The target is the small subunit of a bacterial acetolactate synthase: MSPATRHHILSVLVENKPGVLARVSGLFARRGFNIFSLAVAPTDDATRSRITIVVDVESAPLEQITKQLDKLINVLQIDELAPADAVERELMIVTVTVTPESKPELLSLTEEYSGAVLDEAGDRITVSLGGTPEALDAFTSQMGAAVVAYQRTGRIALPRITS

The starting design is a 66-residue minibinder: SREELIREFEEFQEELDALHERFFEELVELMEDLDDPETLERYVKVLSNFNSSFLSIFKDFKERLS

The site spans a helical region of the target, including Leu21, Ala22, Ser25 and Ala29, and strands carrying Leu38, Val40, Leu91 and Ile93. The binder covers it with two helices. The first lies along target Pro18 to Arg23 and continues toward Val40 and Pro42, while the second runs from the patch around Leu91 to Ala29 and Arg30. All structures and changes in binding here are predicted, not measured. Each round mutates the best binder so far, called the baseline.

## Round 1: positions 12, 41, 43 and 62

Carrying Phe12Leu, Glu41Phe, Tyr43Ile and Lys62Leu, the binder is predicted to attach far less firmly. No reliable pose emerges, so only the old contacts can be read. Binder Phe12, Glu41 and Tyr43 rest on target Ala22, Leu118 and Leu91, respectively. Binder Lys62 hydrogen-bonds to target Asn34 and the backbone of Gly32 and Phe33. A leucine side chain cannot make such bonds, which may contribute to the loss.

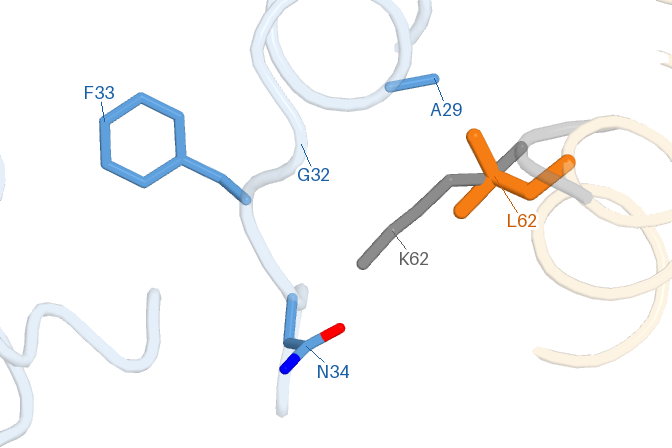
Lys62Leu is laid onto the baseline pose near target Ala29 and Gly32 to Asn34, with the old side chain gray, the new one orange and target residues blue. Throughout, dashed lines are the polar contacts of just the one model drawn; a bond that most other predictions lack is treated as absent in the text.

## Round 2: positions 48 and 62

For Ser48Tyr with Lys62Asn, the predicted binding outlook is strongly negative. Both sit on the second helix. Tyr48 lies against target Gln151 and Arg152 but lacks serine's hydrogen bond to the Arg152 backbone, and binder Asn49 loses its bond to Gln151. Asn62 touches only target Ala29. Although polar, it is probably too short to reach the loop that lysine holds.

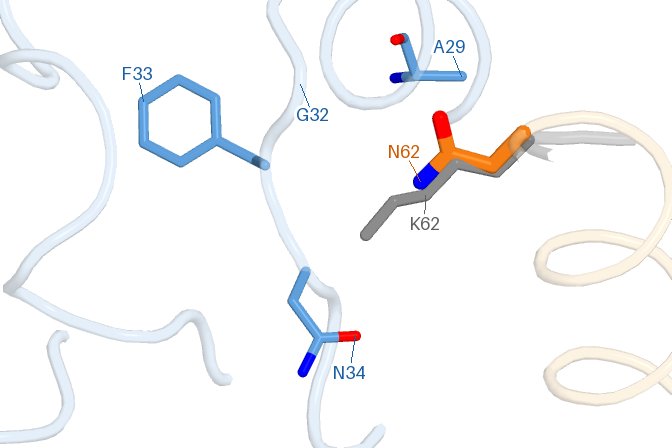
Lys62Asn is shown with target Ala29, Gly32, Phe33 and Asn34.

## Round 3: positions 12 and 45

Two changes are made to the binder, Phe12Tyr and Lys45Glu, and the predicted outcome is an improvement. On the first helix, Tyr12 keeps the ring contact with target Ala22 and adds a hydrogen bond to Ser25, as its new hydroxyl allows. On the second, position 45 moves from target Ile93 to Gln151, a more natural neighbor for a charged group. Either could supply the gain, and both enter the baseline.

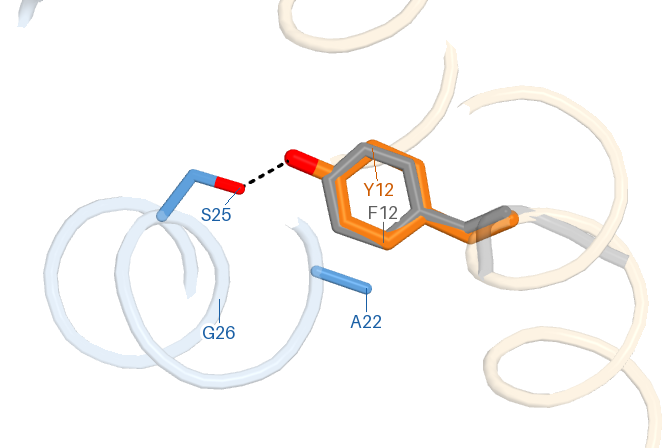
Phe12Tyr is shown with target Ala22, Ser25 and Gly26.

## Round 4: positions 13, 17, 37 and 51

The mutant with Gln13Glu, Asp17Asn, Pro37Lys and Asn51Lys looks, in prediction, like a large step backward. Its placement on the target is uncertain. In the baseline, binder Gln13 lies on target Gly19 and Ala22, while Asp17 and Asn51 bond to the backbone of target Gly19 and Leu38. Binder Pro37, on the second helix, only grazes target Leu118. All four mutations alter charge, and their effects cannot be separated.

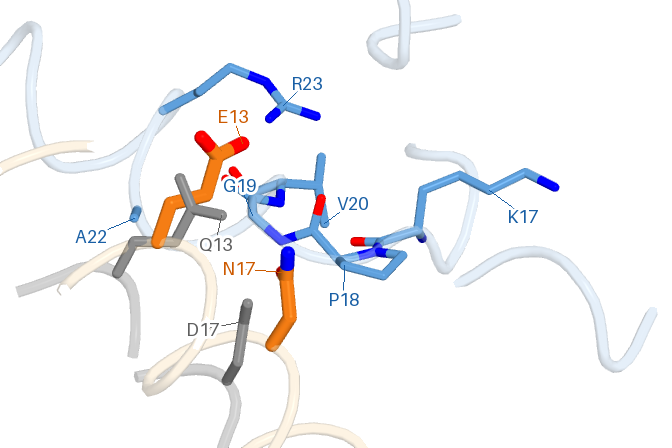
Gln13Glu and Asp17Asn are laid onto the baseline pose beside target Lys17 to Val20, Ala22 and Arg23.

## Round 5: positions 17 and 28

Were the binder to take on Asp17Trp and Val28Thr, the predicted result would be a large loss of binding. Position 28 makes no lasting target contact in either form. Trp17 still meets target Pro18 but gives up the bond to the Gly19 backbone. A carboxylate is a good acceptor for a backbone NH, a role an indole cannot fill, so position 17 is the likelier cause.

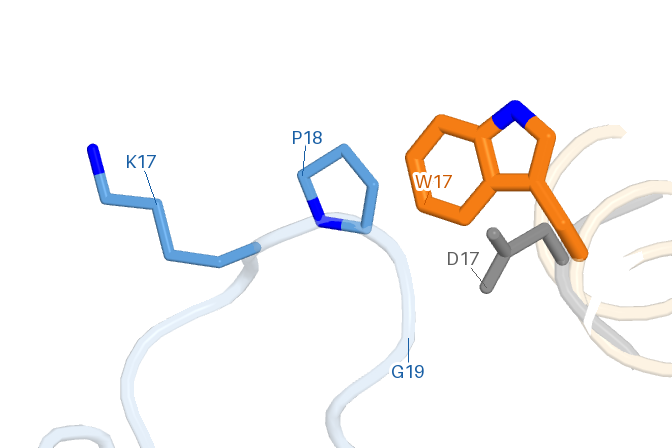
Asp17Trp is shown with target Lys17, Pro18 and Gly19.

## Round 6: positions 9, 44, 51 and 58

With Phe9Gln, Val44Lys, Asn51Trp and Phe58Tyr, the binder is expected to attach much less firmly. Gln9 abandons target Ala22 and Arg23. Lys44 bonds to target Ser128 and retains Leu91, but loses valine's contacts with Met92, Ile93 and Thr153. Trp51 spreads over target Ile35 to Leu38 without asparagine's backbone bond. Tyr58 keeps its packing and adds bonds to the backbone of target Ala29 and Phe33, while binder Ser48 and Asn49 lose their hydrogen bonds. The new bonds apparently do not repay these losses.

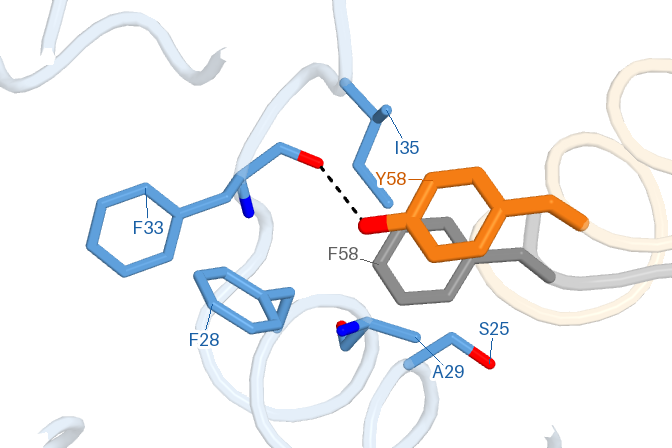
Phe58Tyr is shown with target Ser25, Phe28, Ala29, Phe33 and Ile35.

## Round 7: positions 17, 44, 45 and 54

The computed binding outlook for Asp17Ser, Val44Met, Glu45Phe and Phe54His is sharply negative. Ser17 only brushes target Gly19, Met44 loses target Thr153, and Phe45 leaves target Gln151 without finding another partner. His54 bonds to target Ser25 but loses Ile35, and its polar ring probably suits neighboring Leu21 and Leu38 less well than phenylalanine does. Binder Asn51 also loses its backbone bond.

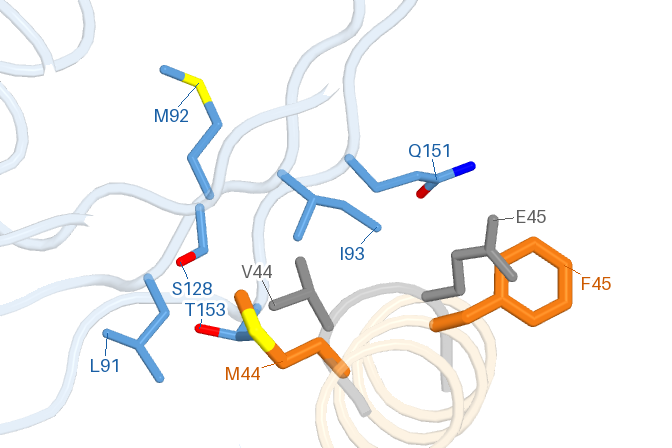
Val44Met and Glu45Phe are shown with target Leu91, Met92, Ile93, Ser128, Gln151 and Thr153.

## Round 8: positions 43, 48, 55 and 62

The second helix receives Tyr43Met, Ser48His, Leu55Tyr and Lys62Gly, and the predicted outcome is a steep decline. Met43 leaves target Leu91. His48 preserves the bond to the target Arg152 backbone, and Tyr55 trades some packing for backbone bonds to target Ile35, Phe36 and Ser37. However, binder Asn49 and Asn51 lose their hydrogen bonds. Gly62 forfeits all of lysine's bonds, and glycine also tends to destabilize a helix.

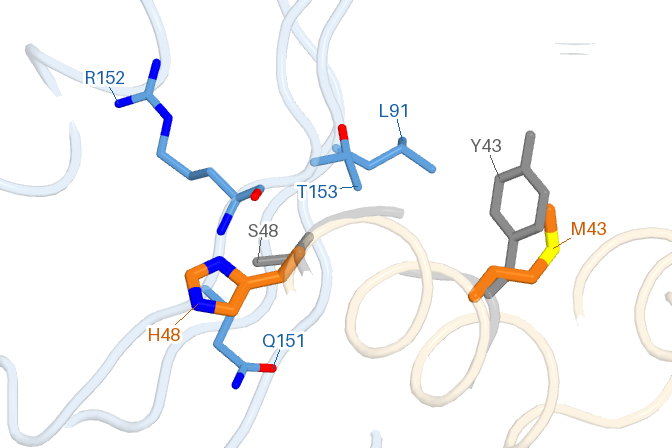
Ser48His and Tyr43Met are shown with target Leu91, Gln151, Arg152 and Thr153.

## Round 9: positions 24, 41, 45 and 50

The mutant with Phe24Gln, Glu41Tyr, Glu45Ala and Phe50Trp looks like a step backward in predicted binding. Tyr41 extends from target Leu118 to Ile93 and Thr126, while Trp50 meets the same target residues as phenylalanine: Leu21, Leu38 and Val40. Gln24 loses target Pro42, Ala45 scarcely reaches target Gln151, and binder Phe23 comes off target Val40. Thinner packing along the first helix may outweigh the broader contact at position 41.

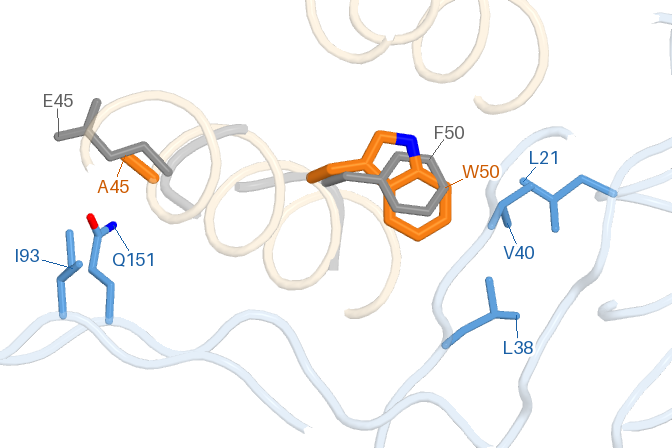
Phe50Trp and Glu45Ala are shown with target Leu21, Leu38, Val40, Ile93 and Gln151.

## Round 10: positions 12, 26, 37 and 51

If the binder took on Tyr12Phe, Glu26Lys, Pro37Lys and Asn51Lys, predicted binding would fall sharply. No dependable pose is found. Phe12 lacks the hydroxyl for bonding to target Ser25, and binder Glu26 has no regular contact to lose. Pro37Lys and Asn51Lys also appear together in round 4, which casts suspicion on the pair without singling out either.

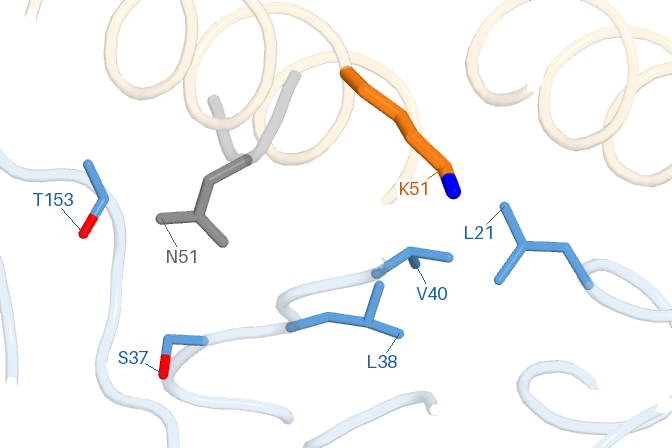
Asn51Lys is laid onto the baseline pose near target Leu21, Ser37, Leu38, Val40 and Thr153.

## Round 11: positions 27, 31, 41 and 51

Carrying Leu27Met, Met31Ile, Glu41Arg and Asn51Arg, the binder is predicted to attach about as firmly as before. On the first helix, Met27 and Ile31 withdraw from the region of target Pro42. Arg41 stays on target Leu118. Arg51 exchanges the bond to the target Leu38 backbone for one to Ser37 and reaches Gly154, so a long, positive side chain can be accommodated here. The baseline is unchanged.

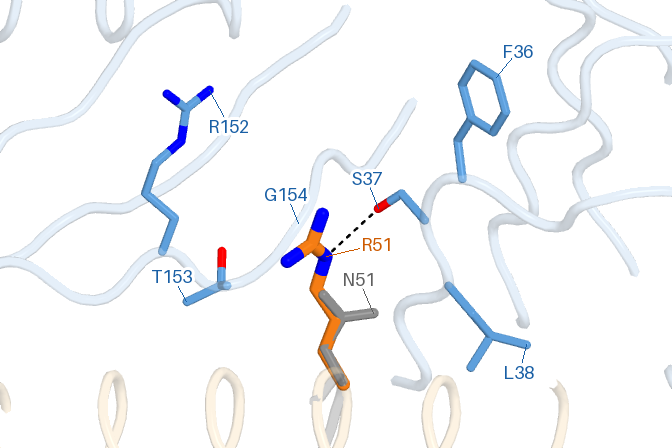
Asn51Arg is shown with target Phe36 to Leu38 and Arg152 to Gly154.

## Round 12: positions 24 and 41

For Phe24Leu with Glu41Phe, the predicted binding outlook is neutral. Leu24 shifts from target Pro42 to Asn16. Phe41 covers target Ile93 and Thr126 as well as Leu118, a largely nonpolar surface suited to a ring. The effects may cancel, or both may be small. Neither mutation is kept, but Glu41Phe now seems unlikely to explain round 1 alone.

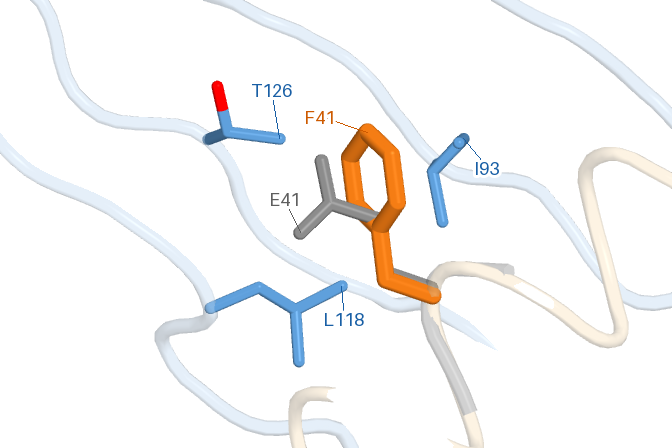
Glu41Phe is shown with target Ile93, Leu118 and Thr126.

## Round 13: positions 9 and 13

Phe9Tyr and Gln13Tyr are introduced into the first helix, and the computed outcome for binding is a decline. Tyr9 bonds to target Arg30 but gives up Ala22 and Arg23. Tyr13 adds target Arg23 to the Gly19 and Ala22 contacts of glutamine, while binder Asp17 loses its packing against target Pro18. Two tyrosines a turn apart may disturb the close fit here.

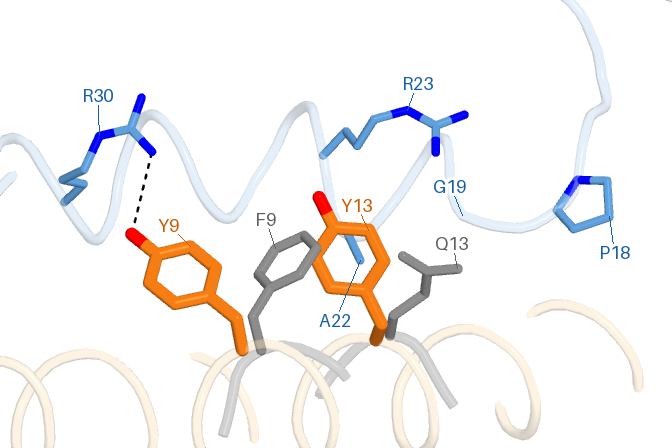
Gln13Tyr and Phe9Tyr are shown with target Pro18, Gly19, Ala22, Arg23 and Arg30.

## Round 14: positions 12, 20, 31 and 41

The mutant with Tyr12Phe, His20Tyr, Met31Ile and Glu41Arg looks about even with the baseline in predicted binding. Binder His20 only skims the target, whereas Tyr20 packs against target Leu21 and Val40 and bonds to Asn16 and Ser49. This may offset Phe12's loss of the bond to target Ser25. Ile31 has no stable contact, and Arg41 moves from target Leu118 to Ile93. The baseline stands.

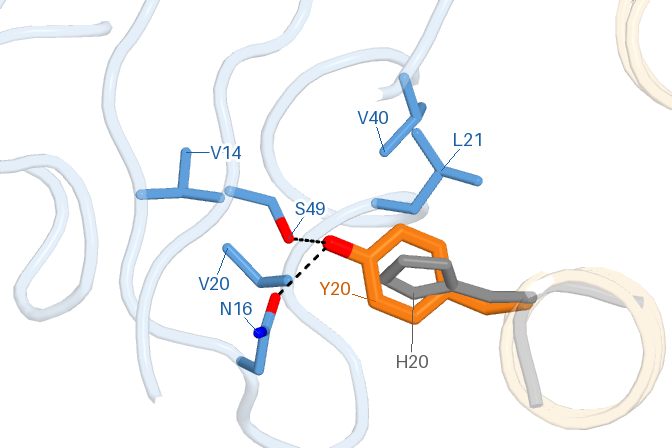
His20Tyr is shown with target Val14, Asn16, Val20, Leu21, Val40 and Ser49.

## Round 15: positions 17 and 24

Were the binder to acquire Asp17Gln and Phe24Tyr, it would be expected to lose binding strength. Tyr24 keeps phenylalanine's contact with target Pro42. Gln17, longer than aspartate and uncharged, loses the bond to the target Gly19 backbone and hardly reaches Pro18. As in round 5, the contacts point toward position 17.

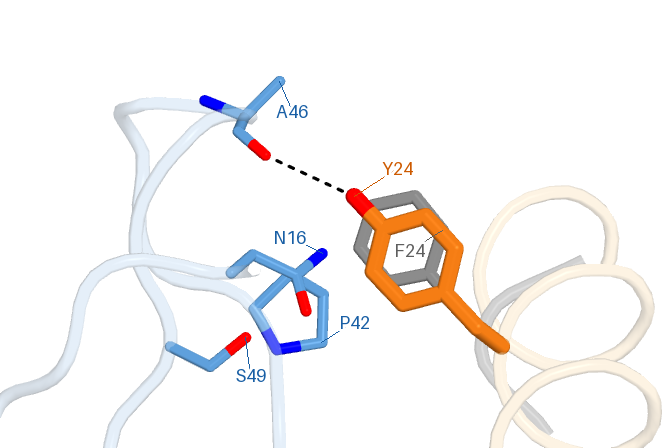
Phe24Tyr is shown with target Asn16, Pro42, Ala46 and Ser49.

## Round 16: positions 20, 23, 41 and 51

Carrying His20Phe, Phe23His, Glu41Arg and Asn51Lys, the binder is predicted to attach more firmly. Phe20 turns a glancing contact into packing against target Asn16, Leu21, Val40 and Ser49. His23 stays on target Val40 and adds a bond to its backbone, which a phenyl ring cannot make. Arg41 remains on target Leu118. Lys51 leaves target Ser37 and Leu38 to bond to the Arg152 backbone and lie against Thr153.

All four enter the baseline, though none can be credited alone. Lysine evidently can fit at position 51, shifting suspicion for rounds 4 and 10 toward its companions, including Pro37Lys.

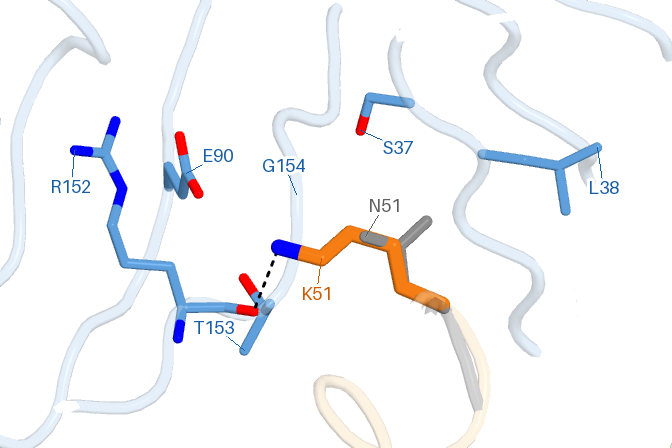
Asn51Lys is shown with target Ser37, Leu38, Glu90 and Arg152 to Gly154.

## Round 17: positions 13 and 66

For Gln13Glu with Ser66Gln, the predicted binding outlook is strongly negative. The mutant has no trustworthy pose, so new contacts offer no explanation. Binder Ser66, at the chain's end, makes no persistent target contact, whereas Gln13 rests on target Gly19 and Ala22. A negative charge against that surface is the likelier cause, consistent with round 4.

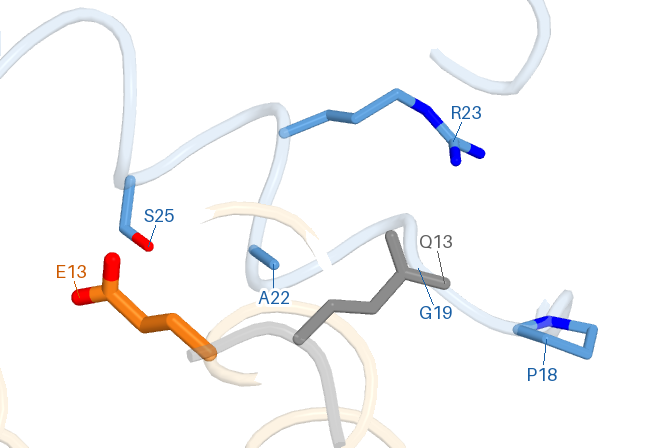
Gln13Glu is laid onto the baseline pose near target Pro18, Gly19, Ala22, Arg23 and Ser25.

## What the predictions favor

The best design overall comes from round 16 and carries Phe12Tyr, His20Phe, Phe23His, Glu41Arg, Lys45Glu and Asn51Lys: SREELIREFEEYQEELDALFERHFEELVELMEDLDDPETLRRYVEVLSNFKSSFLSIFKDFKERLS

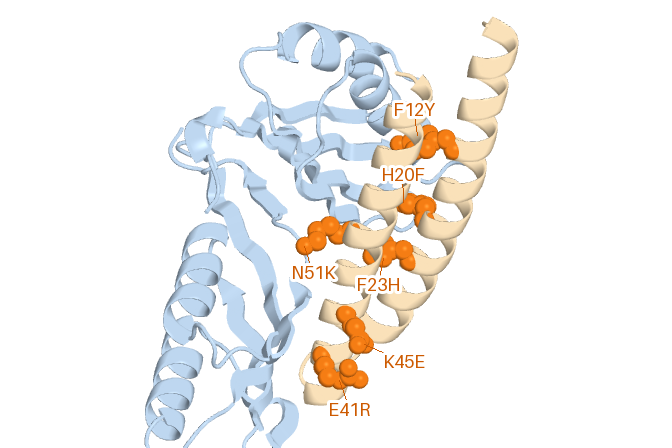
The final complex shows the target in pale blue and the binder in pale orange, with side chains that differ from the start as orange spheres.

This design has a confidently modelled interface and is predicted to bind better than the start. Because every round combines mutations, preferences at individual positions remain inferences.

The predictions favor a broad nonpolar face. Binder Phe9, Tyr12 and Leu16 gather around target Ala22, and Phe20, Phe50 and Phe54 surround target Leu21. Binder Phe58 covers target Phe28, Ala29 and Ile35, while compact Val44 meets target Leu91 to Ile93. Around this face, the predictions favor polar groups that reach the target backbone: binder Asp17 to Gly19, His23 to Val40, Ser48 and Lys51 to Arg152, and Lys62 to Gly32 and Phe33. Binder position 41 appears tolerant of either charge or an aromatic ring.

The changes to avoid are those that accompany predicted losses: replacing binder Asp17 or Lys62, putting glutamate at 13, lysine at 37 or a ring at 48, and making positions 9, 44 or 54 more polar. Added hydrogen bonds appear most useful when the existing packing survives.